Editing a minibinder against a fungal CoA-binding domain

A phenylalanine sits on a helix of the target, a CoA-binding domain-containing protein from fungi, and side chains from all three helices of a 63-residue minibinder gather around it. The rest of the site mixes lysines, nonpolar helical residues and loops containing proline and glycine.

Target sequence, possibly a single domain of the protein: MNPSLFFANKTCYGVVGASADRSKFGNKVLRWYLDRSLNAVPVNPKAPSIENIACVSSIADLKEPSKTAISIITPPSVTLQVLKQAHAMGIKDLWLQPGCESSEVNELVQQWTNAGAGMNVIFGGPCILVIGDAALMESSKL

Starting binder: DSEEERRDRAMVYAQFRSFLEFKRRHSSRRALIAYGRILLRIVEDHPRLYRMLLRMIEEALRQ

A model of the two together, with the target as the first chain:
């Protein structure tokens, strides 16, 4: 996993599990991107917009998968589905916020690593709200 | 424990792990307090999570 690579050469950031409730981490992560003038799109099938940005209902609606990275703030079963969908459509940079994993998620990521699938999955504890600024700064050196 | 509560606690634990990593690299008490305050701002609108993280940081500073 490589947090600085997550930001390299990206035109869009999908926030899967975005929330309109500003006290929820799904909203805090969206605002983290917006405060840094990064192009973030909330992914939420139930809300028309969040923080005045139109939502898309799934990651399938994100443009340019090869230049898209996603932050994931979802229950583990949803996380697993999102990972499989991202792999199938060519989104390779994925940041799982703490609490979004399961043994099944960890097995999938290990399977990708063993197969050399080219996925960059940040998981196992790193939080973008804590280390994201350092990772973003390091990405500017690439 | 709801699923959301478990995710909230995981976020707080991730913040505390970051504090411990910072403490491993730095010995200045002033720097540790300043970094702890940065982390606490992330949860300043969650009183239960704020108190939880604050207690964990305070305990770590006592050693």
């Amino acid at each position: 996993m490589n947090p600085s690579l997550f930001f390299a050469n990206k035109t869009c950031y999908g926030v899967v599990g975005a929330s309109a409730d500003r006290s929820k981490f799904g909203n805090k992560v969206l605002r983290w991107y917006l405060d840094r003038s990064l192009n973030a799109v909330p992914v939420n099938p139930k809300a028309p917009s969040i923080e005045n940005i139109a939502c898309v209902s799934s990651i399938a609606d994100l443009k340019e998968p090869s230049k898209t990275a996603i932050s994931i703030i979802t229950p583990p079963s949803v996380t697993l589905q999102v990972l499989k969908q991202a792999h199938a459509m060519g989104i390779k940079d994925l940041w799982l916020q703490p609490g979004c994993e399961s043994s099944e998620v960890n097995e999938l990521v290990q399977q990708w690593t063993n197969a050399g699938a080219g996925m960059n999955v940040i998981f196992g504890g790193p939080c973008i709200l804590v280390i994201g600024d350092a990772a973003l700064m390091e990405s500017s050196k690439l | 424990d709801s699923e959301e509560e478990r995710r909230d606690r995981a976020m707080v634990y991730a913040q505390f792990r970051s504090f411990l990593e910072f403490k491993r690299r730095h010995s200045s008490r002033r720097a540790l307090i300043a970094y702890g305050r940065i982390l606490l701002r992330i949860v300043e609108d969650h009183p239960r999570l704020y108190r939880m993280l604050l207690r964990m940081i305070e305990e770590a500073l006592r050693q």

Every structure and effect described here is a computed prediction, and nothing rests on a binding measurement. Each round makes one edit to the parent, meaning the best design so far, and is judged against it.

1. What does L39W do in the binder's second helix? The predicted effect is negative, so leucine stays. L39 rests against the target's V130, whereas the tryptophan variant cannot be placed on the target with confidence. The double ring may be too bulky here, though there is no reliable pose to confirm that.

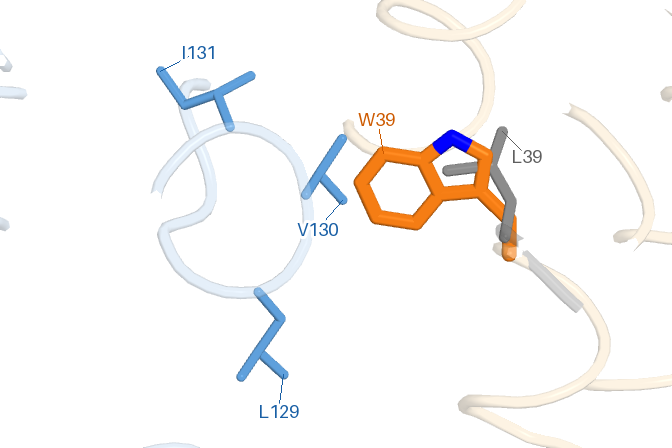
L39W is laid onto the parent's pose near target L129, V130 and I131, with the old side chain gray, the new one orange and target residues blue. Each close-up shows one of several predicted models, with close polar atoms joined by dashes; the discussion ignores those that don't recur across predictions.

2. How does M11I fare in the first helix? It is expected to hurt and is dropped. M11 reaches the target's phenylalanine, F25, along with Q97 and P98. With isoleucine, no dependable pose emerges. A flexible, unbranched methionine can probably fit among these residues in a way that a shorter, branched side chain cannot.

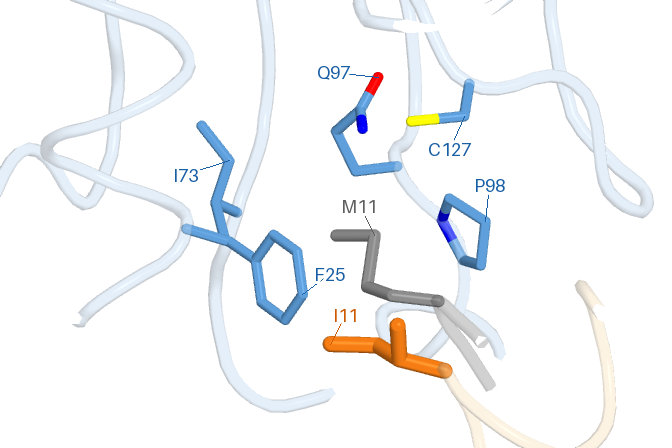
M11I is shown with target F25, I73, Q97, P98 and C127.

3. What follows from A14Q, a turn further along? This edit is predicted to be harmful, and the parent stands. The methyl group of A14 lies against target P98, while the glutamine variant has no clear placement. A longer, polar side chain may be a poor match for a close contact with a proline ring.

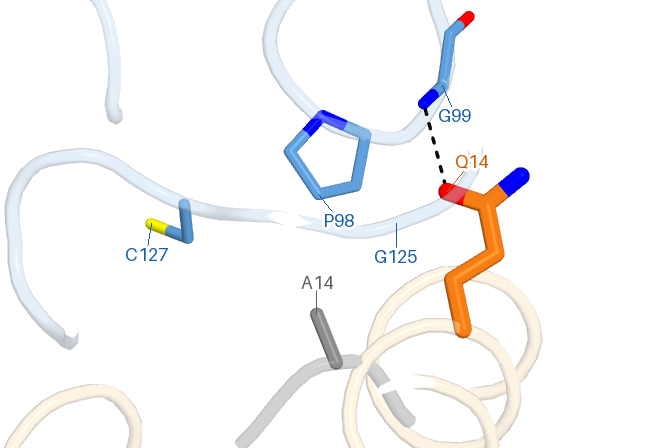
A14Q is shown with target P98, G99, G125 and C127.

4. Does E4Y, near the start of the first helix, make a difference? Its predicted effect is negative, and glutamate is retained. E4 lies alongside target K24 and forms a salt bridge with it. Tyrosine has no negative charge to offer the lysine, which may be why this variant's position on the target is uncertain.

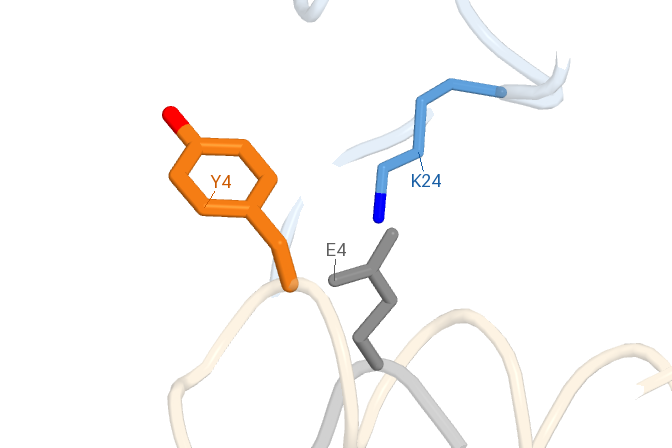
E4Y appears beside target K24.

5. What comes of G36A in the second helix? It is expected to help, and the variant becomes the parent. Neither glycine nor alanine touches the target consistently, so the contacts do not explain the gain. Alanine generally favors a helix more than glycine does and may steady the binder's own fold.

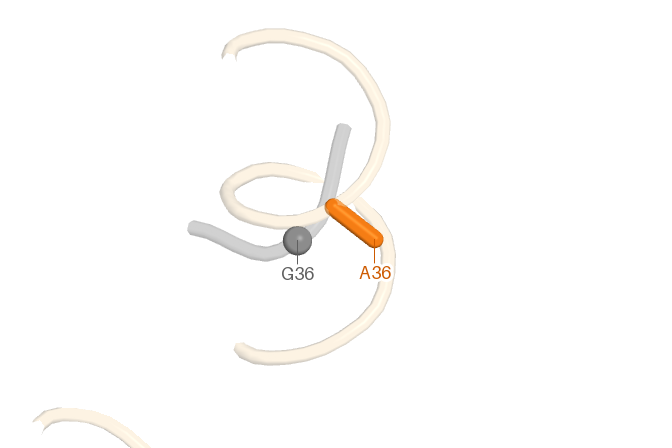
G36A is shown with no target residue near enough to draw.

6. How does the design respond to R7M in the first helix? The edit is predicted to be harmless but brings no clear gain, so arginine stays. R7 lies against target T74, P75, G99 and C100. Methionine trades C100 for I73 and keeps the others, suggesting that the long, flexible stem of arginine matters more here than its charge.

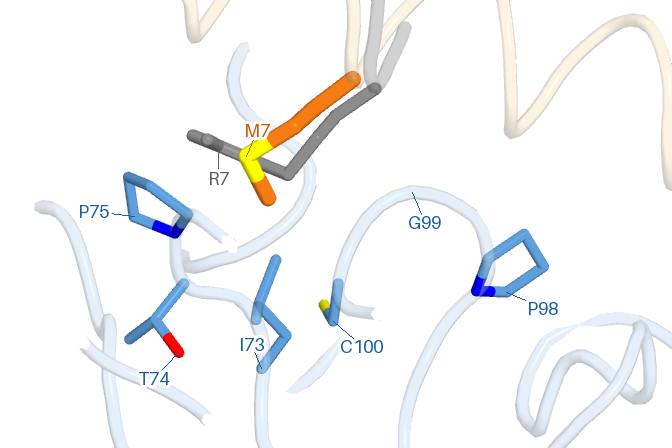
R7M is shown with target I73, T74, P75, P98, G99 and C100.

7. What happens with Q15I, later in the first helix? The predicted effect is strongly positive, and the edit joins G36A in the parent. Q15 only grazes target V130, but isoleucine settles against it. Elsewhere, binder R6 gains a hydrogen bond to the backbone of target G99, and binder L39 loses touch with V130. Facing the valine with a nonpolar side chain in place of an amide plausibly helps, though the new hydrogen bond may contribute too.

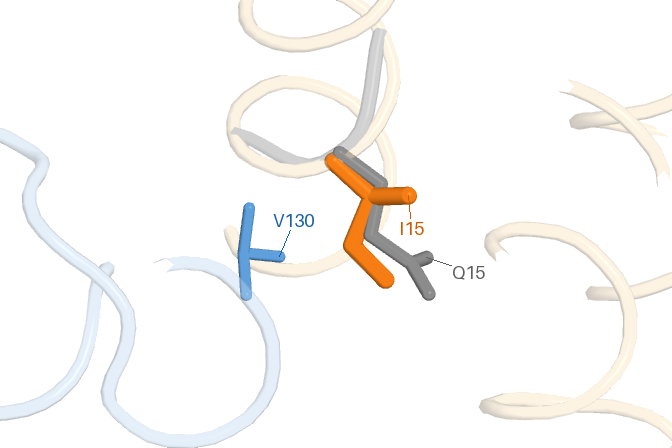
Q15I appears beside target V130.

8. Does removing a charge from the first helix with D8N matter? The predicted effect is about neutral, and the edit is not kept. Aspartate and asparagine both lean on target F25, so their similar shape may be what counts. A salt bridge also appears between binder D45 and target R31, without evident benefit.

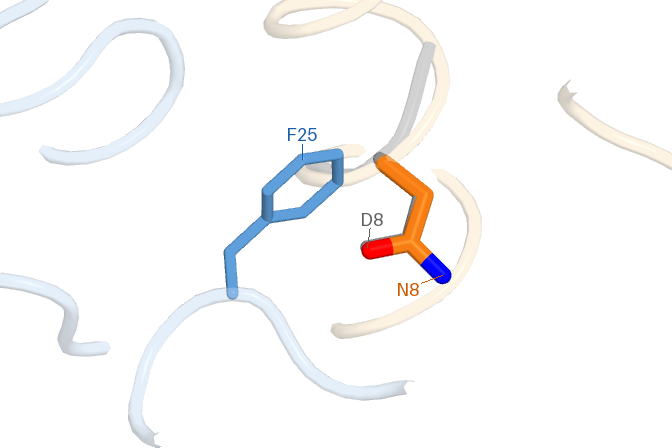
D8N appears beside target F25.

9. What does an aromatic ring bring in R7Y? It is expected to hurt badly, and the parent is unchanged. Tyrosine still meets target G99 and picks up F25 and I73, but gives up T74, P75 and C100. Binder R6 also loses its hydrogen bond to G99, while binder L39 returns to target V130. Since methionine kept T74 and P75 and was tolerated, leaving that stretch of loop is a likely cost, along with the lost bond.

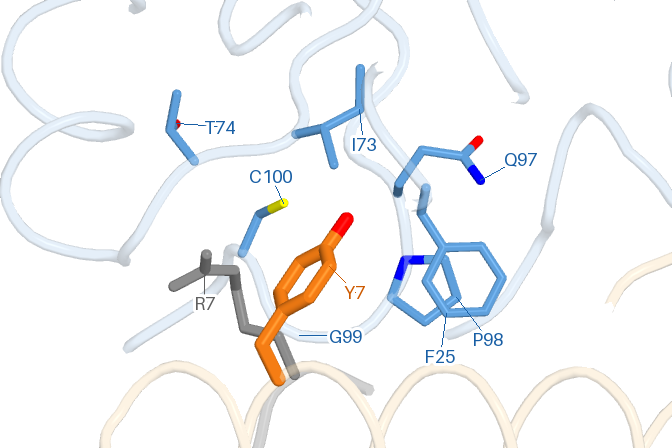
R7Y is shown with target F25, I73, T74, Q97, P98, G99 and C100.

10. How does A14F turn out? It is predicted to be harmful, so alanine remains. Phenylalanine keeps the contact with target P98 and extends to G125, while binder M11 gains contact with target Q97. These added contacts do not account for the decline, although the ring may be awkward to accommodate beside the loops.

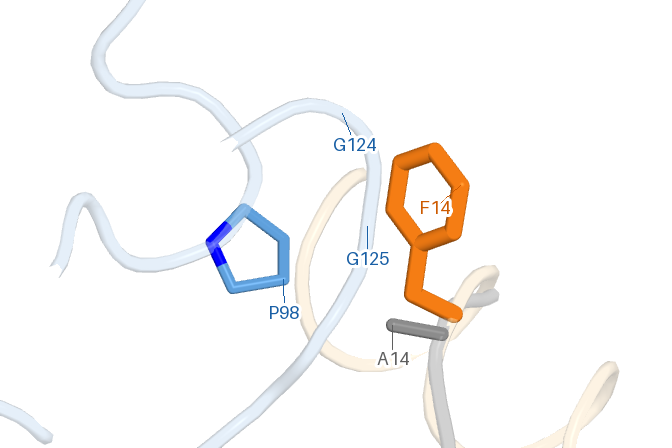
A14F is shown with target P98, G124 and G125.

11. What about A14L at the same position? A large negative effect is predicted, and the edit is discarded. Where alanine sat against target P98, leucine leaves the complex without a trustworthy pose. Glutamine, phenylalanine and leucine all fall short of alanine, which suggests limited room. Size cannot be the whole explanation, because the larger phenylalanine costs less than leucine.

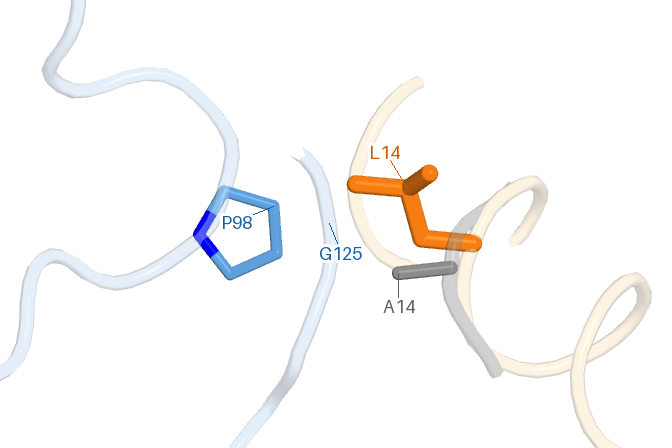
A14L is shown with target P98 and G125.

12. Does shortening a side chain with E3D change anything? The edit is predicted to be harmless, with no real advantage, and E3 stays. Either acid rests on target P75 from the beginning of the first helix, so this contact seems to tolerate a small difference in reach.

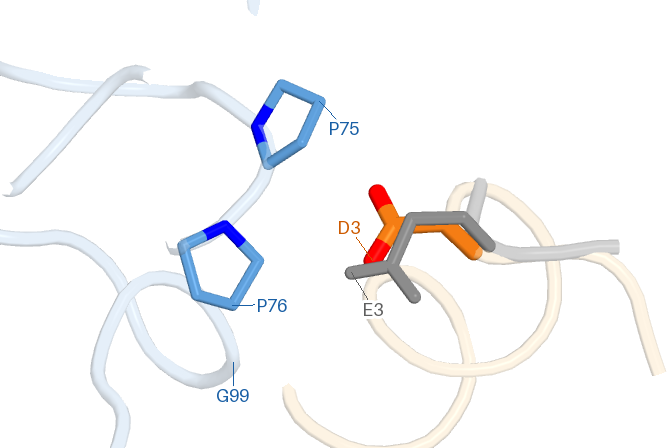
E3D is shown with target P75, P76 and G99.

13. Where does E4V lead? Valine is expected to hurt and is not carried forward. The salt bridge to target K24 disappears, and the short side chain hardly reaches the lysine. Taken with E4Y, this points to a need for glutamate's charge, and perhaps its length, at this position.

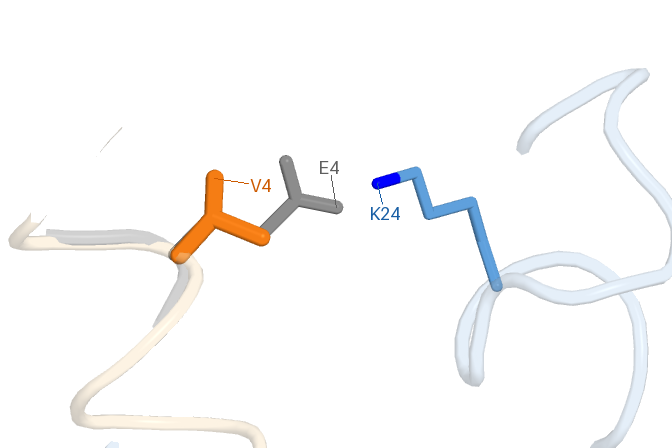
E4V appears beside target K24.

14. What is the effect of D45Y, in the loop after the second helix? Little change is predicted, so the parent keeps aspartate. D45 touches target S23 and forms a salt bridge with K28, whereas tyrosine lies against target R22. Binder E44 takes over the salt bridge, and the backbone hydrogen bond to K28 passes from binder I42 to R41. These neighbors may make up for what is lost.

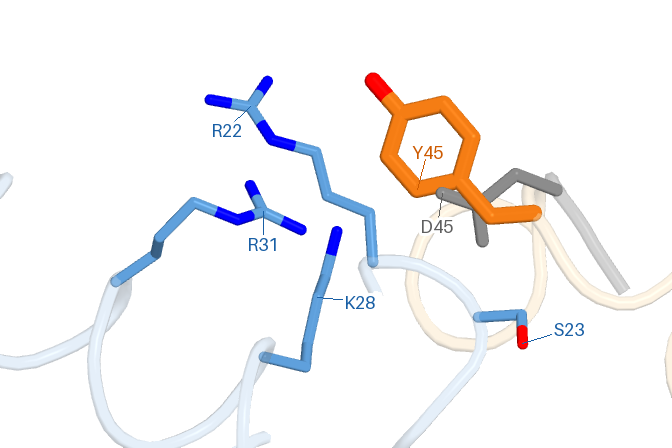
D45Y is shown with target R22, S23, K28 and R31.

15. How does I38F play out in the second helix? It is predicted to be helpful and enters the parent. I38 has no lasting contact with the target, but phenylalanine reaches V130. Binder L39 also regains its contact with that valine, while binder A10 loses contact with target P98. The longer, aromatic side chain probably covers nonpolar surface that isoleucine could not reach.

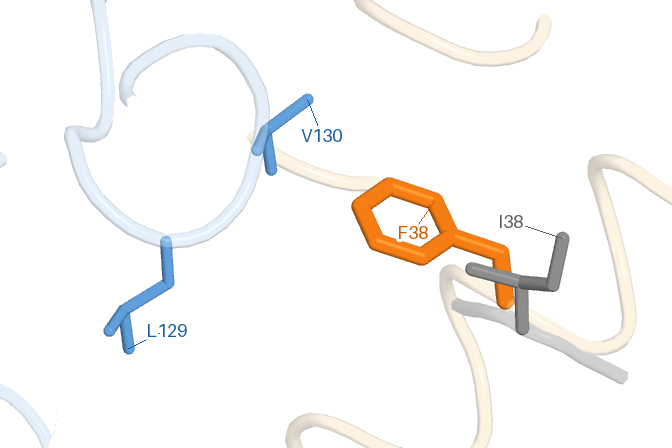
I38F is shown with target L129 and V130.

16. What does V43L do near the end of the second helix? It is expected neither to help nor to hurt appreciably, and valine stays. Both side chains sit against target F25, which suggests that either can give the ring an adequate nonpolar partner.

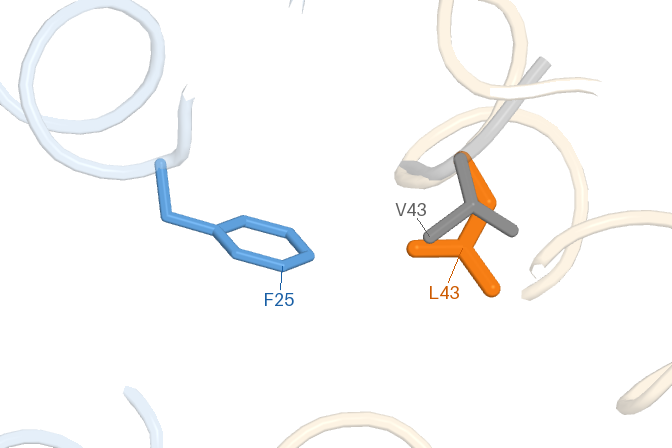
V43L appears beside target F25.

The best design overall is G36A+Q15I+I38F. The predicted effect relative to the starting binder is strongly positive, and the interface is modelled with confidence.

Final binder: DSEEERRDRAMVYAIFRSFLEFKRRHSSRRALIAYARFLLRIVEDHPRLYRMLLRMIEEALRQ

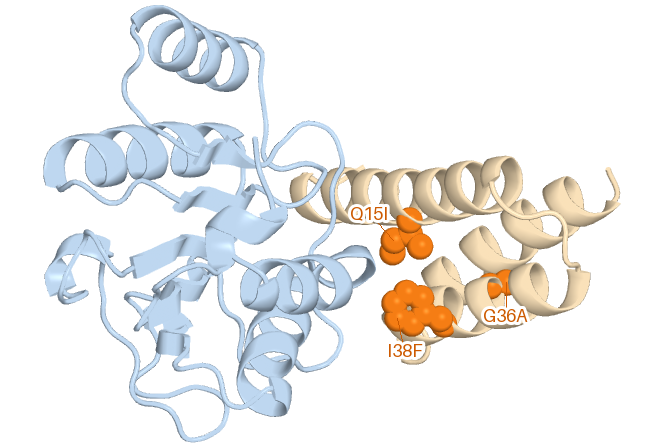
The whole final complex is shown with the target pale blue, the binder pale orange and the side chains that differ from the start as orange spheres.

What does this target want from a binder? The predictions favor nonpolar cover for target V130, supplied in the final model by binder F38, L39 and I42. They also strongly favor isoleucine over glutamine at binder position 15, although the V130 contact it makes when introduced is not among those of the final model. Away from the target, alanine is preferred to glycine at binder position 36, perhaps for the stability of the helix.

Target F25 is met by binder M11, V43 and L49. Methionine is favored over isoleucine at position 11, where it also reaches target P98 and C127, while position 43 accepts valine or leucine. Along the binder's first helix, the predictions favor glutamate at position 4 to pair with target K24, a long, flexible arginine or methionine at position 7 against target T74 and P75, and a small alanine at position 14 against target P98. Binder R6 adds a hydrogen bond to the backbone of target G99. Target K28 takes a backbone hydrogen bond and an acidic partner, which the binder can apparently supply from either D45 or E44.

In the binder, the predictions argue against replacing the acid at position 4 with an uncharged residue, putting tyrosine at 7 or isoleucine at 11, enlarging the alanine at 14, and placing tryptophan at 39.